# Nanobody designs against a SprT-like domain protein

The binder covered a largely hydrophobic helical surface, along with the neighbouring loops and a strand, on a SprT-like domain-containing protein from a marine sediment metagenome. All structures and binding effects described here were computed, and none was measured.

Target sequence: MPKPLTLLNRFDRLNRRHFRGKLKRPSMVRFSKQPAPDSTTAVGHSKQKTDGQIYISIHEALRPFHSLTELILLHEMAHLWNWQHDARAADDDCQKRGSRHHKKMLSILKREPWLC

Starting nanobody: QVQLVESGGGLVQAGGSLRLSCAASGRISSNYAMGWFRQAPGKEREFVAAINWSDGSTYYADSVKGRFTISRDNAKNTVYLQMNSLKPEDTAVYYCAAVLALQYGGLLLEFKLYWGQGTQVTVSS

Predicted complex (target, then binder):
């Protein structure tokens, strides 16, 4: 039996499968007790630092749920994709991601409906 | 808003059984998972058991496998934990947890984690 994949290994596989390997690899993908610093209910969070380093956090309570963890991770990756490849303006705030700003991400997820 | 209400805790002799319940109520568009965590005095909160709401798959911490059984009532958004062969080391506050989605005007799902207030389980020797 293979060991469970790390979050970073899952990121790499999902990046190849759904983003053609084109997402910048994060400096850290980890489980966290509080992924977003200003939310107690967030299950995922992504941040790009001013030096370009990317951090992705998934709530540790999701650890036993392998498929749900990957769905949450993919959701964070789609935010990164929209920032990197579709947004004409760099002012799209990841913390203000509303439905109106996620049209491209939703179209990517609709091409892969088995993830829902 | 969403509320999780636990019940069924109490005092029981070692070797005994208890059944915990947790109902989720409020404006829930989707339920992805529900489960149980516990926290003993002076320890960090630890995973006990969980159920994936979409396919009913169950997950258990090694320390409770074979003794605890998680189950659900889909229509009631309710999860149960049947705890058998209880040991003094099972003494803790048991917290219900749920991963739920809220829908905002036809937008992408937001996944949120909610916790109950906890129910005390005390296993005496």

Numbering is sequential along each chain and follows no antibody scheme. At the start, the nanobody's CDR3 loop lay against the target's helices and Thr41, CDR1 and CDR2 covered target Pro64, Phe65 and Leu68, and the framework reached target Lys33, Ala61 and Pro64.

## 1. Positions 50, 113 and 114

Changing alanine 50 to serine, leucine 113 to tyrosine and tyrosine 114 to phenylalanine made predicted binding much weaker than for the starting nanobody, which remained the running best. Ala50 had rested on target Phe65, Leu113 on target His59 and Tyr114 on target Thr41. The new design could not be placed reliably. Added polarity beside Phe65 or crowding near His59 are possible causes.

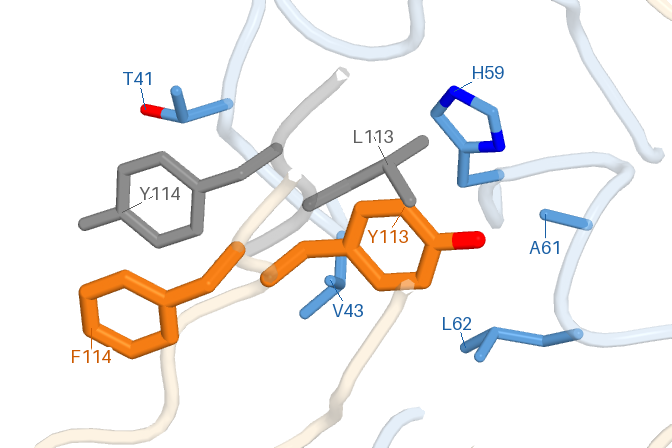
Leucine 113 to tyrosine and tyrosine 114 to phenylalanine, with old side chains gray, new ones orange and target residues, including Thr41 and His59, blue. In every panel, a dashed line is a polar contact in that particular model; a bond that most other predictions lack is treated as absent in the text.

## 2. Position 111

With phenylalanine 111 to glutamate alone, predicted binding was weaker. The ring had covered target Val43, Leu68, Leu71 and Ile72, and no dependable pose emerged without it. A carboxylate was probably a poor partner for these nonpolar side chains.

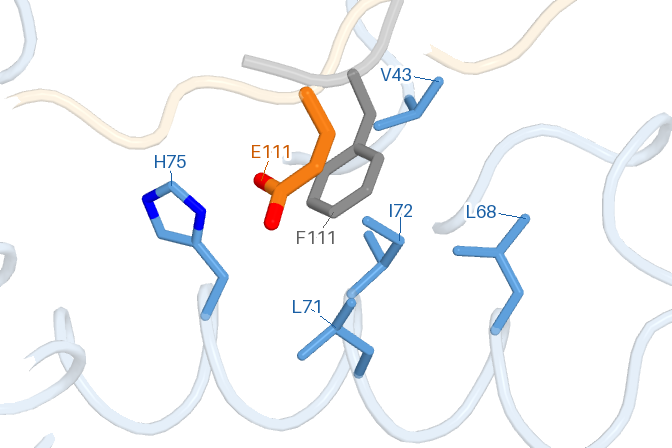
Phenylalanine 111 to glutamate beside target Val43, Leu68, Leu71 and Ile72.

## 3. Positions 104, 107 and 114

This design combined tyrosine 104 to isoleucine, leucine 107 to isoleucine and tyrosine 114 to arginine, and its predicted binding was weaker. Positions 104 and 107, previously without stable contacts, now only grazed target Arg97, with Ile107 also brushing target Leu106. Arg114 lay against target Thr41 as the tyrosine had. These small differences do not explain the loss.

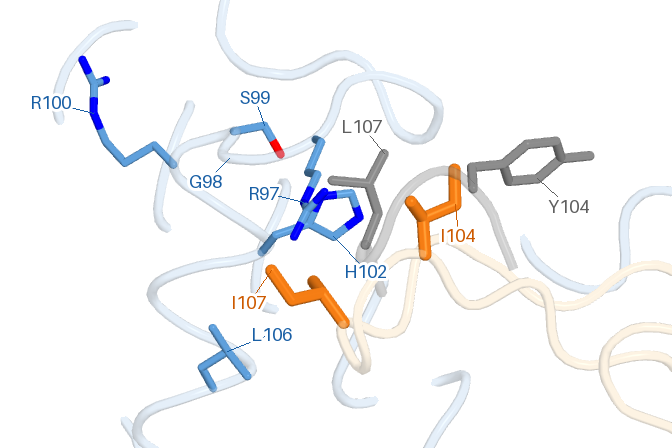
Leucine 107 to isoleucine and tyrosine 104 to isoleucine near target Arg97, His102 and Leu106.

## 4. Positions 33, 108 and 109

Alanine 33 to lysine, leucine 108 to aspartate and leucine 109 to asparagine together gave much weaker predicted binding. Ala33 had touched target Phe65, Leu108 had sat against target His102, Met105 and Leu106, and binder Leu109 had skimmed target His75. The new binding mode was uncertain, plausibly because charged groups are costly to bury against hydrophobic surfaces.

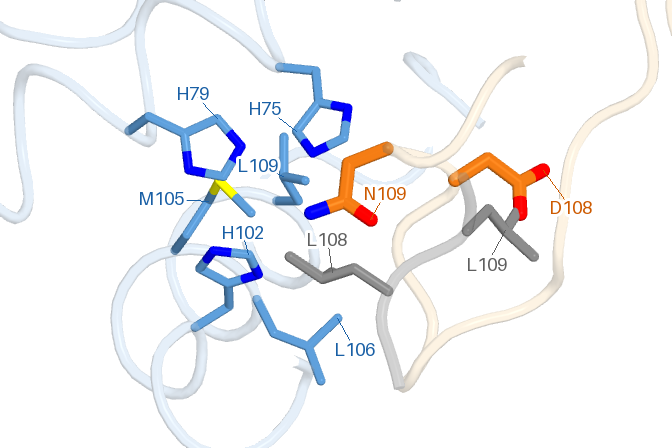
Leucine 108 to aspartate and leucine 109 to asparagine, overlaid on the earlier pose near target His75, His102 and Met105.

## 5. Position 108

The single replacement of leucine 108 to tyrosine made predicted binding stronger, and this design became the running best. Tyr108 gave up the leucine's packing and only brushed target Leu71, Leu109 and Cys116. However, the nanobody shifted, bringing its Tyr104 onto target Arg97 and His102 and its Phe47 onto target Phe65, while its Ala33 and Val99 lost contact. The benefit probably came from this repositioning more than from the tyrosine's own contacts.

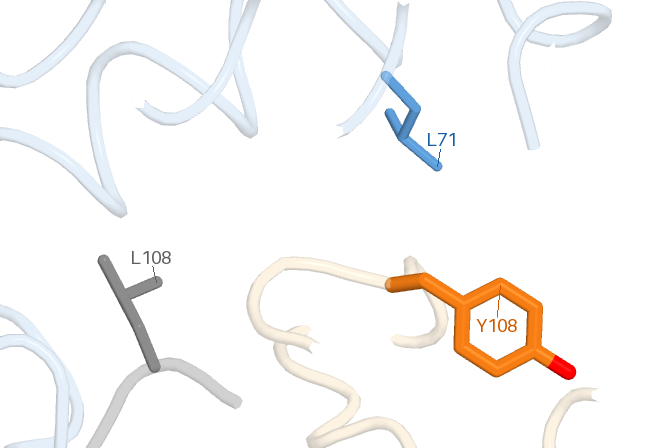
Leucine 108 to tyrosine near target Leu71, with the old binder overlaid on the new pose.

## 6. Position 111

Phenylalanine 111 to glutamate, now with Tyr108 present, left predicted binding much weaker than in the running best. Phe111 had still covered target Leu68, Leu71 and Ile72, and the glutamate design had no trustworthy pose. That patch apparently still needed a nonpolar cover.

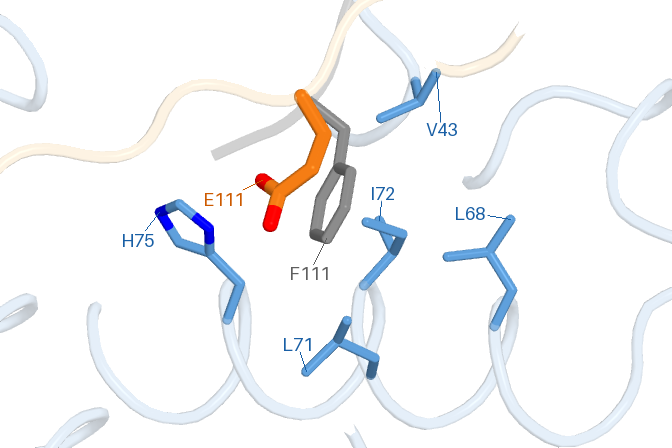
Phenylalanine 111 to glutamate among target Val43, Leu68, Leu71, Ile72 and His75.

## 7. Positions 104, 109 and 114

After tyrosine 104 to serine, leucine 109 to isoleucine and tyrosine 114 to asparagine, predicted binding was much weaker. Tyr104 had spanned target Arg97, His102 and Leu106, and Tyr114 had met target Thr41. Binder Leu109 had leaned on target Met105 and Leu106, with a backbone hydrogen bond to target His75. No clear pose remained. Losing two aromatic surfaces or adding a β-branched residue to the loop could each have contributed.

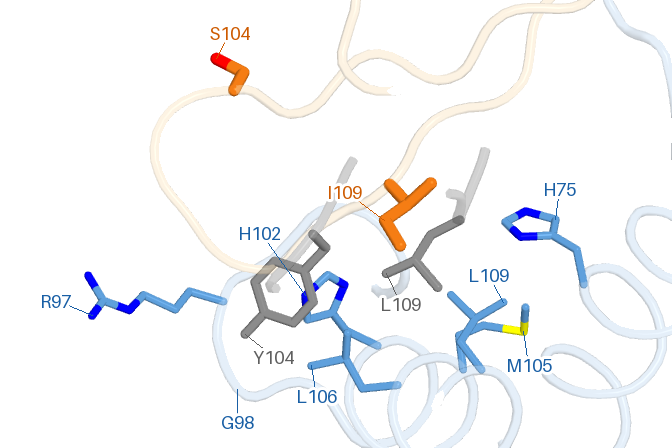
Leucine 109 to isoleucine and tyrosine 104 to serine near target His75, Arg97, His102 and Leu106.

## 8. Positions 32, 107 and 112

Tyrosine 32 to tryptophan, leucine 107 to serine and lysine 112 to glutamine resulted in weaker predicted binding. Trp32 kept target Leu68 and added target Leu71, Leu115 and Cys116, while Gln112 gained a hydrogen bond to target Thr41. Ser107, though, lost the leucine's hold on target Leu109, Lys110 and Cys116. The pose also moved, parting binder Tyr104 from target His102 and breaking the bond to target His75. These losses may have outweighed the gains.

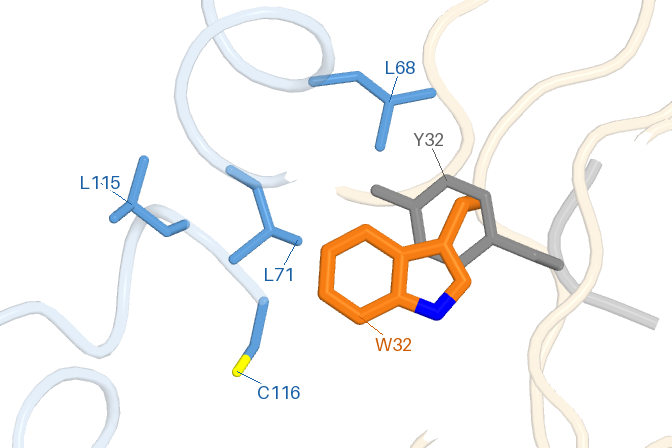
Tyrosine 32 to tryptophan beside target Leu68, Leu71, Leu115 and Cys116.

## 9. Positions 32, 111 and 113

The replacements were tyrosine 32 to glutamate, phenylalanine 111 to tryptophan and leucine 113 to phenylalanine. Predicted binding became much weaker. Glu32 put a charge against target Leu68, while Trp111 left that leucine and gained target Val43 and His75. Phe113 kept the old contacts and added target Ala61. As the pose changed, binder Tyr104 came off target Arg97 and His102. Either the charge or the extra bulk could have been responsible.

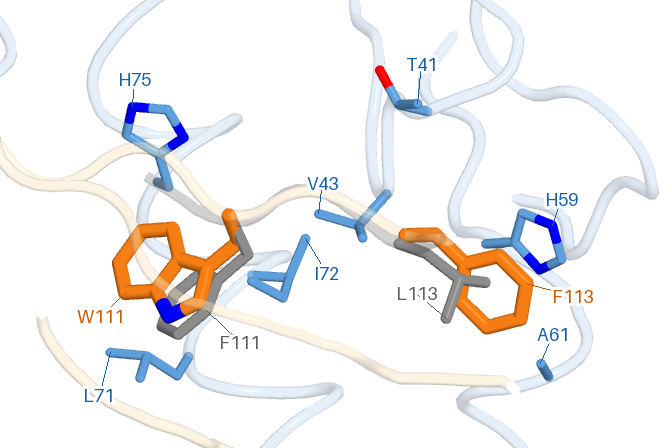
Phenylalanine 111 to tryptophan and leucine 113 to phenylalanine near target Val43, His59, Ala61 and Ile72.

## 10. Positions 105, 109 and 114

Glycine 105 to serine, leucine 109 to glutamate and tyrosine 114 to valine made predicted binding much weaker. Glu109 lost the leucine's contacts with target His75, Met105 and Leu106, and merely skimmed target Cys94 and His102. Val114 no longer held target Thr41, and Ser105 scarcely reached target Arg97. Binder Tyr104 and Leu107 also lost packing in the altered pose, suggesting that CDR3 had loosened from the helices.

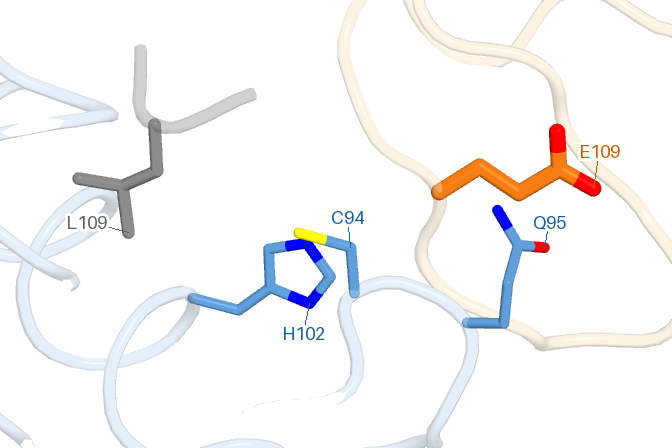
Leucine 109 to glutamate near target Cys94, Gln95 and His102, with the old binder overlaid on the new pose.

## 11. Positions 52, 110 and 111

With asparagine 52 to leucine, glutamate 110 to proline and phenylalanine 111 to glutamate, predicted binding was stronger, and all three joined Tyr108 in the running best. Glu110 had faced target Cys94 and Gln95, but Pro110 took over the phenylalanine's place on target Leu68, Leu71 and Ile72. Glu111 paired its backbone with that of target Val43. Binder Leu107 gained target His102 and Met105, and binder Leu109 exchanged its hydrogen bond to target His75 for packing. Position 52 had no stable contact before or after.

Proline's cover of the hydrophobic patch probably explains why Glu111 was tolerated here, unlike in designs 2 and 6, although no design isolated its contribution.

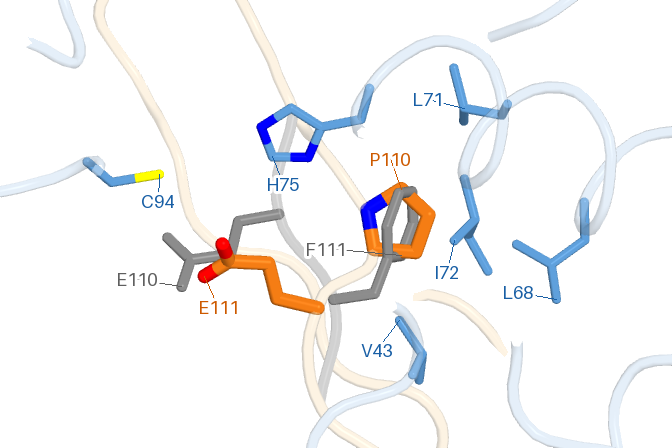
Glutamate 110 to proline and phenylalanine 111 to glutamate near target Val43, Leu68, Leu71 and Ile72, with the old binder overlaid on the new pose.

## 12. Position 113

Leucine 113 to lysine gave much weaker predicted binding than the new running best. The leucine had lain against target His59 while its backbone hydrogen-bonded to that of target Thr41. The lysine design could not be positioned with confidence. Since lysine offers the same backbone groups, its flexible, charged side chain was the likely problem.

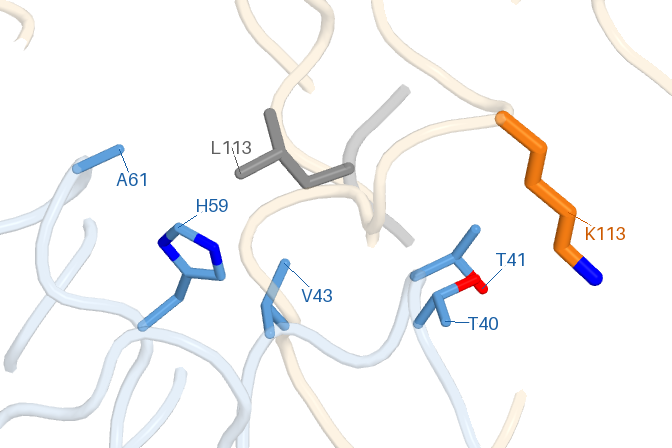
Leucine 113 to lysine, overlaid on the earlier pose beside target Thr41, His59 and Ala61.

## 13. Positions 110, 111 and 113

When proline 110 to methionine, glutamate 111 to leucine and leucine 113 to valine were combined, predicted binding was much weaker. The old residues had covered the patch around target Leu71 and made backbone bonds to target Val43 and Thr41. No convincing pose was found, although every replacement was nonpolar, which suggests that shape and backbone geometry mattered too.

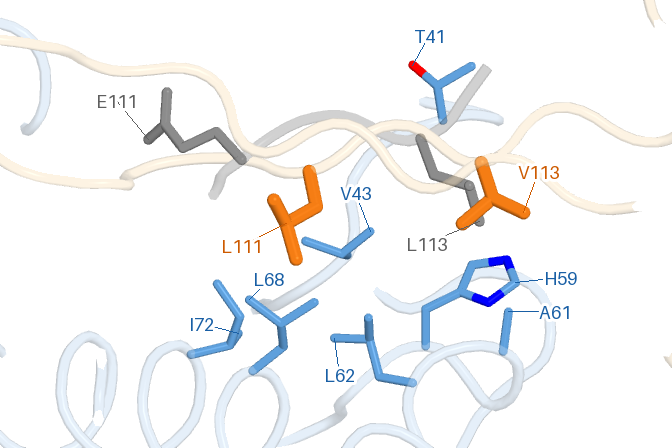
Glutamate 111 to leucine and leucine 113 to valine near target Thr41, Val43 and His59.

## 14. Positions 32, 104 and 109

Tyrosine 32 to alanine, tyrosine 104 to phenylalanine and leucine 109 to histidine led to weaker predicted binding. Ala32 hardly reached target Leu68, and His109 kept target His75 but lost target Leu71 and Met105. Phe104 retained target His102 and added target Arg97, while binder Leu52 gained target Phe65 and Leu68. These additions apparently did not offset the lost hydrophobic packing.

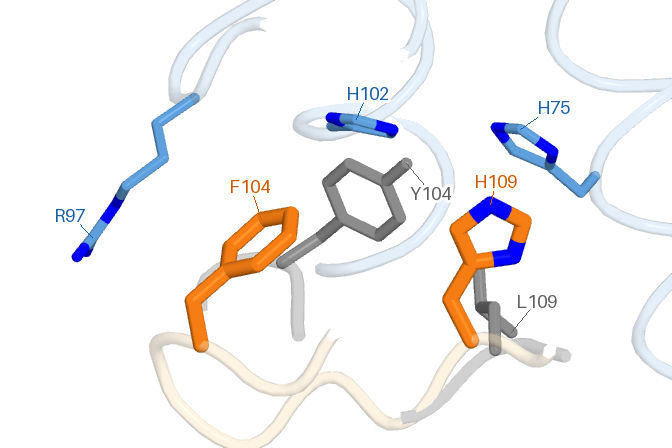
Tyrosine 104 to phenylalanine and leucine 109 to histidine near target His75, Arg97 and His102, with the old binder overlaid on the new pose.

## 15. Positions 104, 109 and 113

This design carried tyrosine 104 to aspartate, leucine 109 to histidine and leucine 113 to serine, and predicted binding was much weaker. Side chains that had covered target His102, Leu71, His75, Met105 and His59 all became more polar, and the pose was left unresolved. Removing several anchors at once is a plausible cause.

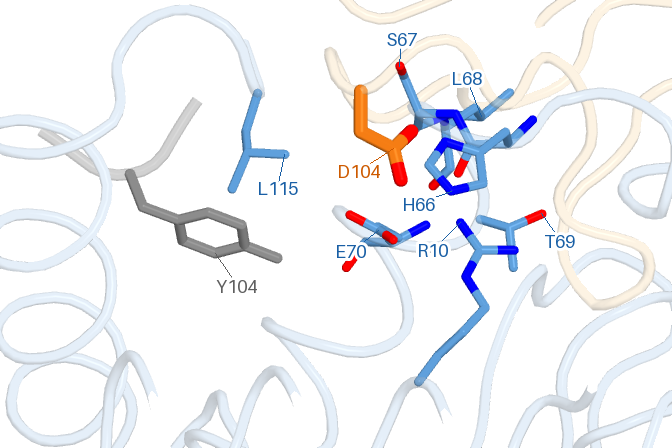
Tyrosine 104 to aspartate, overlaid on the earlier pose, with target Arg10, His66, Leu68 and Glu70 among the residues drawn.

## 16. Positions 59, 109 and 111

Following tyrosine 59 to serine, leucine 109 to tyrosine and glutamate 111 to lysine, predicted binding was weaker. Ser59 lost the ring's contact with target Phe65. Tyr109 kept target Leu71 and His75 and hydrogen-bonded to target His75 and His102, but left target Met105. Lys111 preserved the backbone bond to target Val43. The new hydrogen bonds may have been worth less than the lost packing, though the charge reversal could also have mattered.

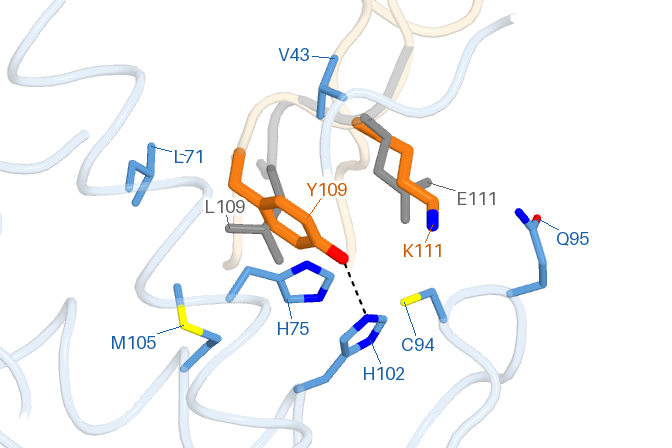
Leucine 109 to tyrosine and glutamate 111 to lysine near target Val43, His75, His102 and Met105.

## The best design and what the target favors

Design 11 was best overall, carrying asparagine 52 to leucine, leucine 108 to tyrosine, glutamate 110 to proline and phenylalanine 111 to glutamate. Its predicted binding was much stronger than at the start, and its interface was modelled with moderate confidence.

Final sequence: QVQLVESGGGLVQAGGSLRLSCAASGRISSNYAMGWFRQAPGKEREFVAAILWSDGSTYYADSVKGRFTISRDNAKNTVYLQMNSLKPEDTAVYYCAAVLALQYGGLYLPEKLYWGQGTQVTVSS

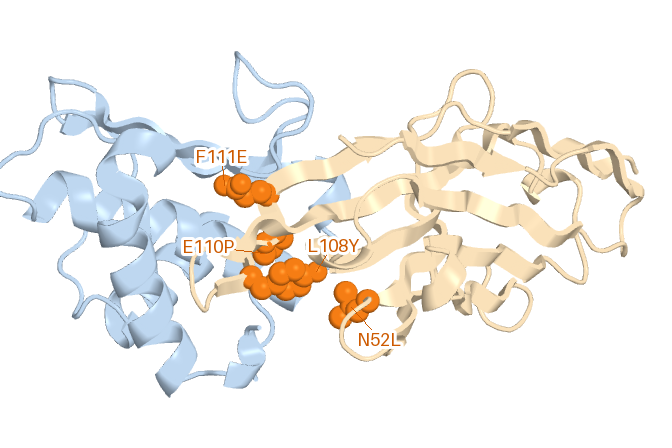
The final complex, with the target pale blue, the binder pale orange and side chains that differ from the start shown as orange spheres.

The predictions favored a nonpolar cover for target Leu68, Leu71 and Ile72, supplied by binder Phe111 or Pro110, with Tyr32 alongside. They also favored an aromatic ring at binder position 104 and leucines at 107 and 109 against the surface formed by target His75, His102, Met105 and Leu106. Binder Tyr108 seemed to help indirectly, through the pose.

Binder positions 111 and 113 paired backbones with target Val43 and Thr41, and every design that replaced Leu113 fared much worse. Binder Phe47, Ala50 and Tyr59 gave target Phe65 a largely nonpolar surround.

The predictions argued against lysine at 113 and against glutamate at 111 while that position covered the hydrophobic patch. Less certainly, because those replacements came in groups, they disfavored making the packing residues smaller or more polar, even in exchange for extra hydrogen bonds.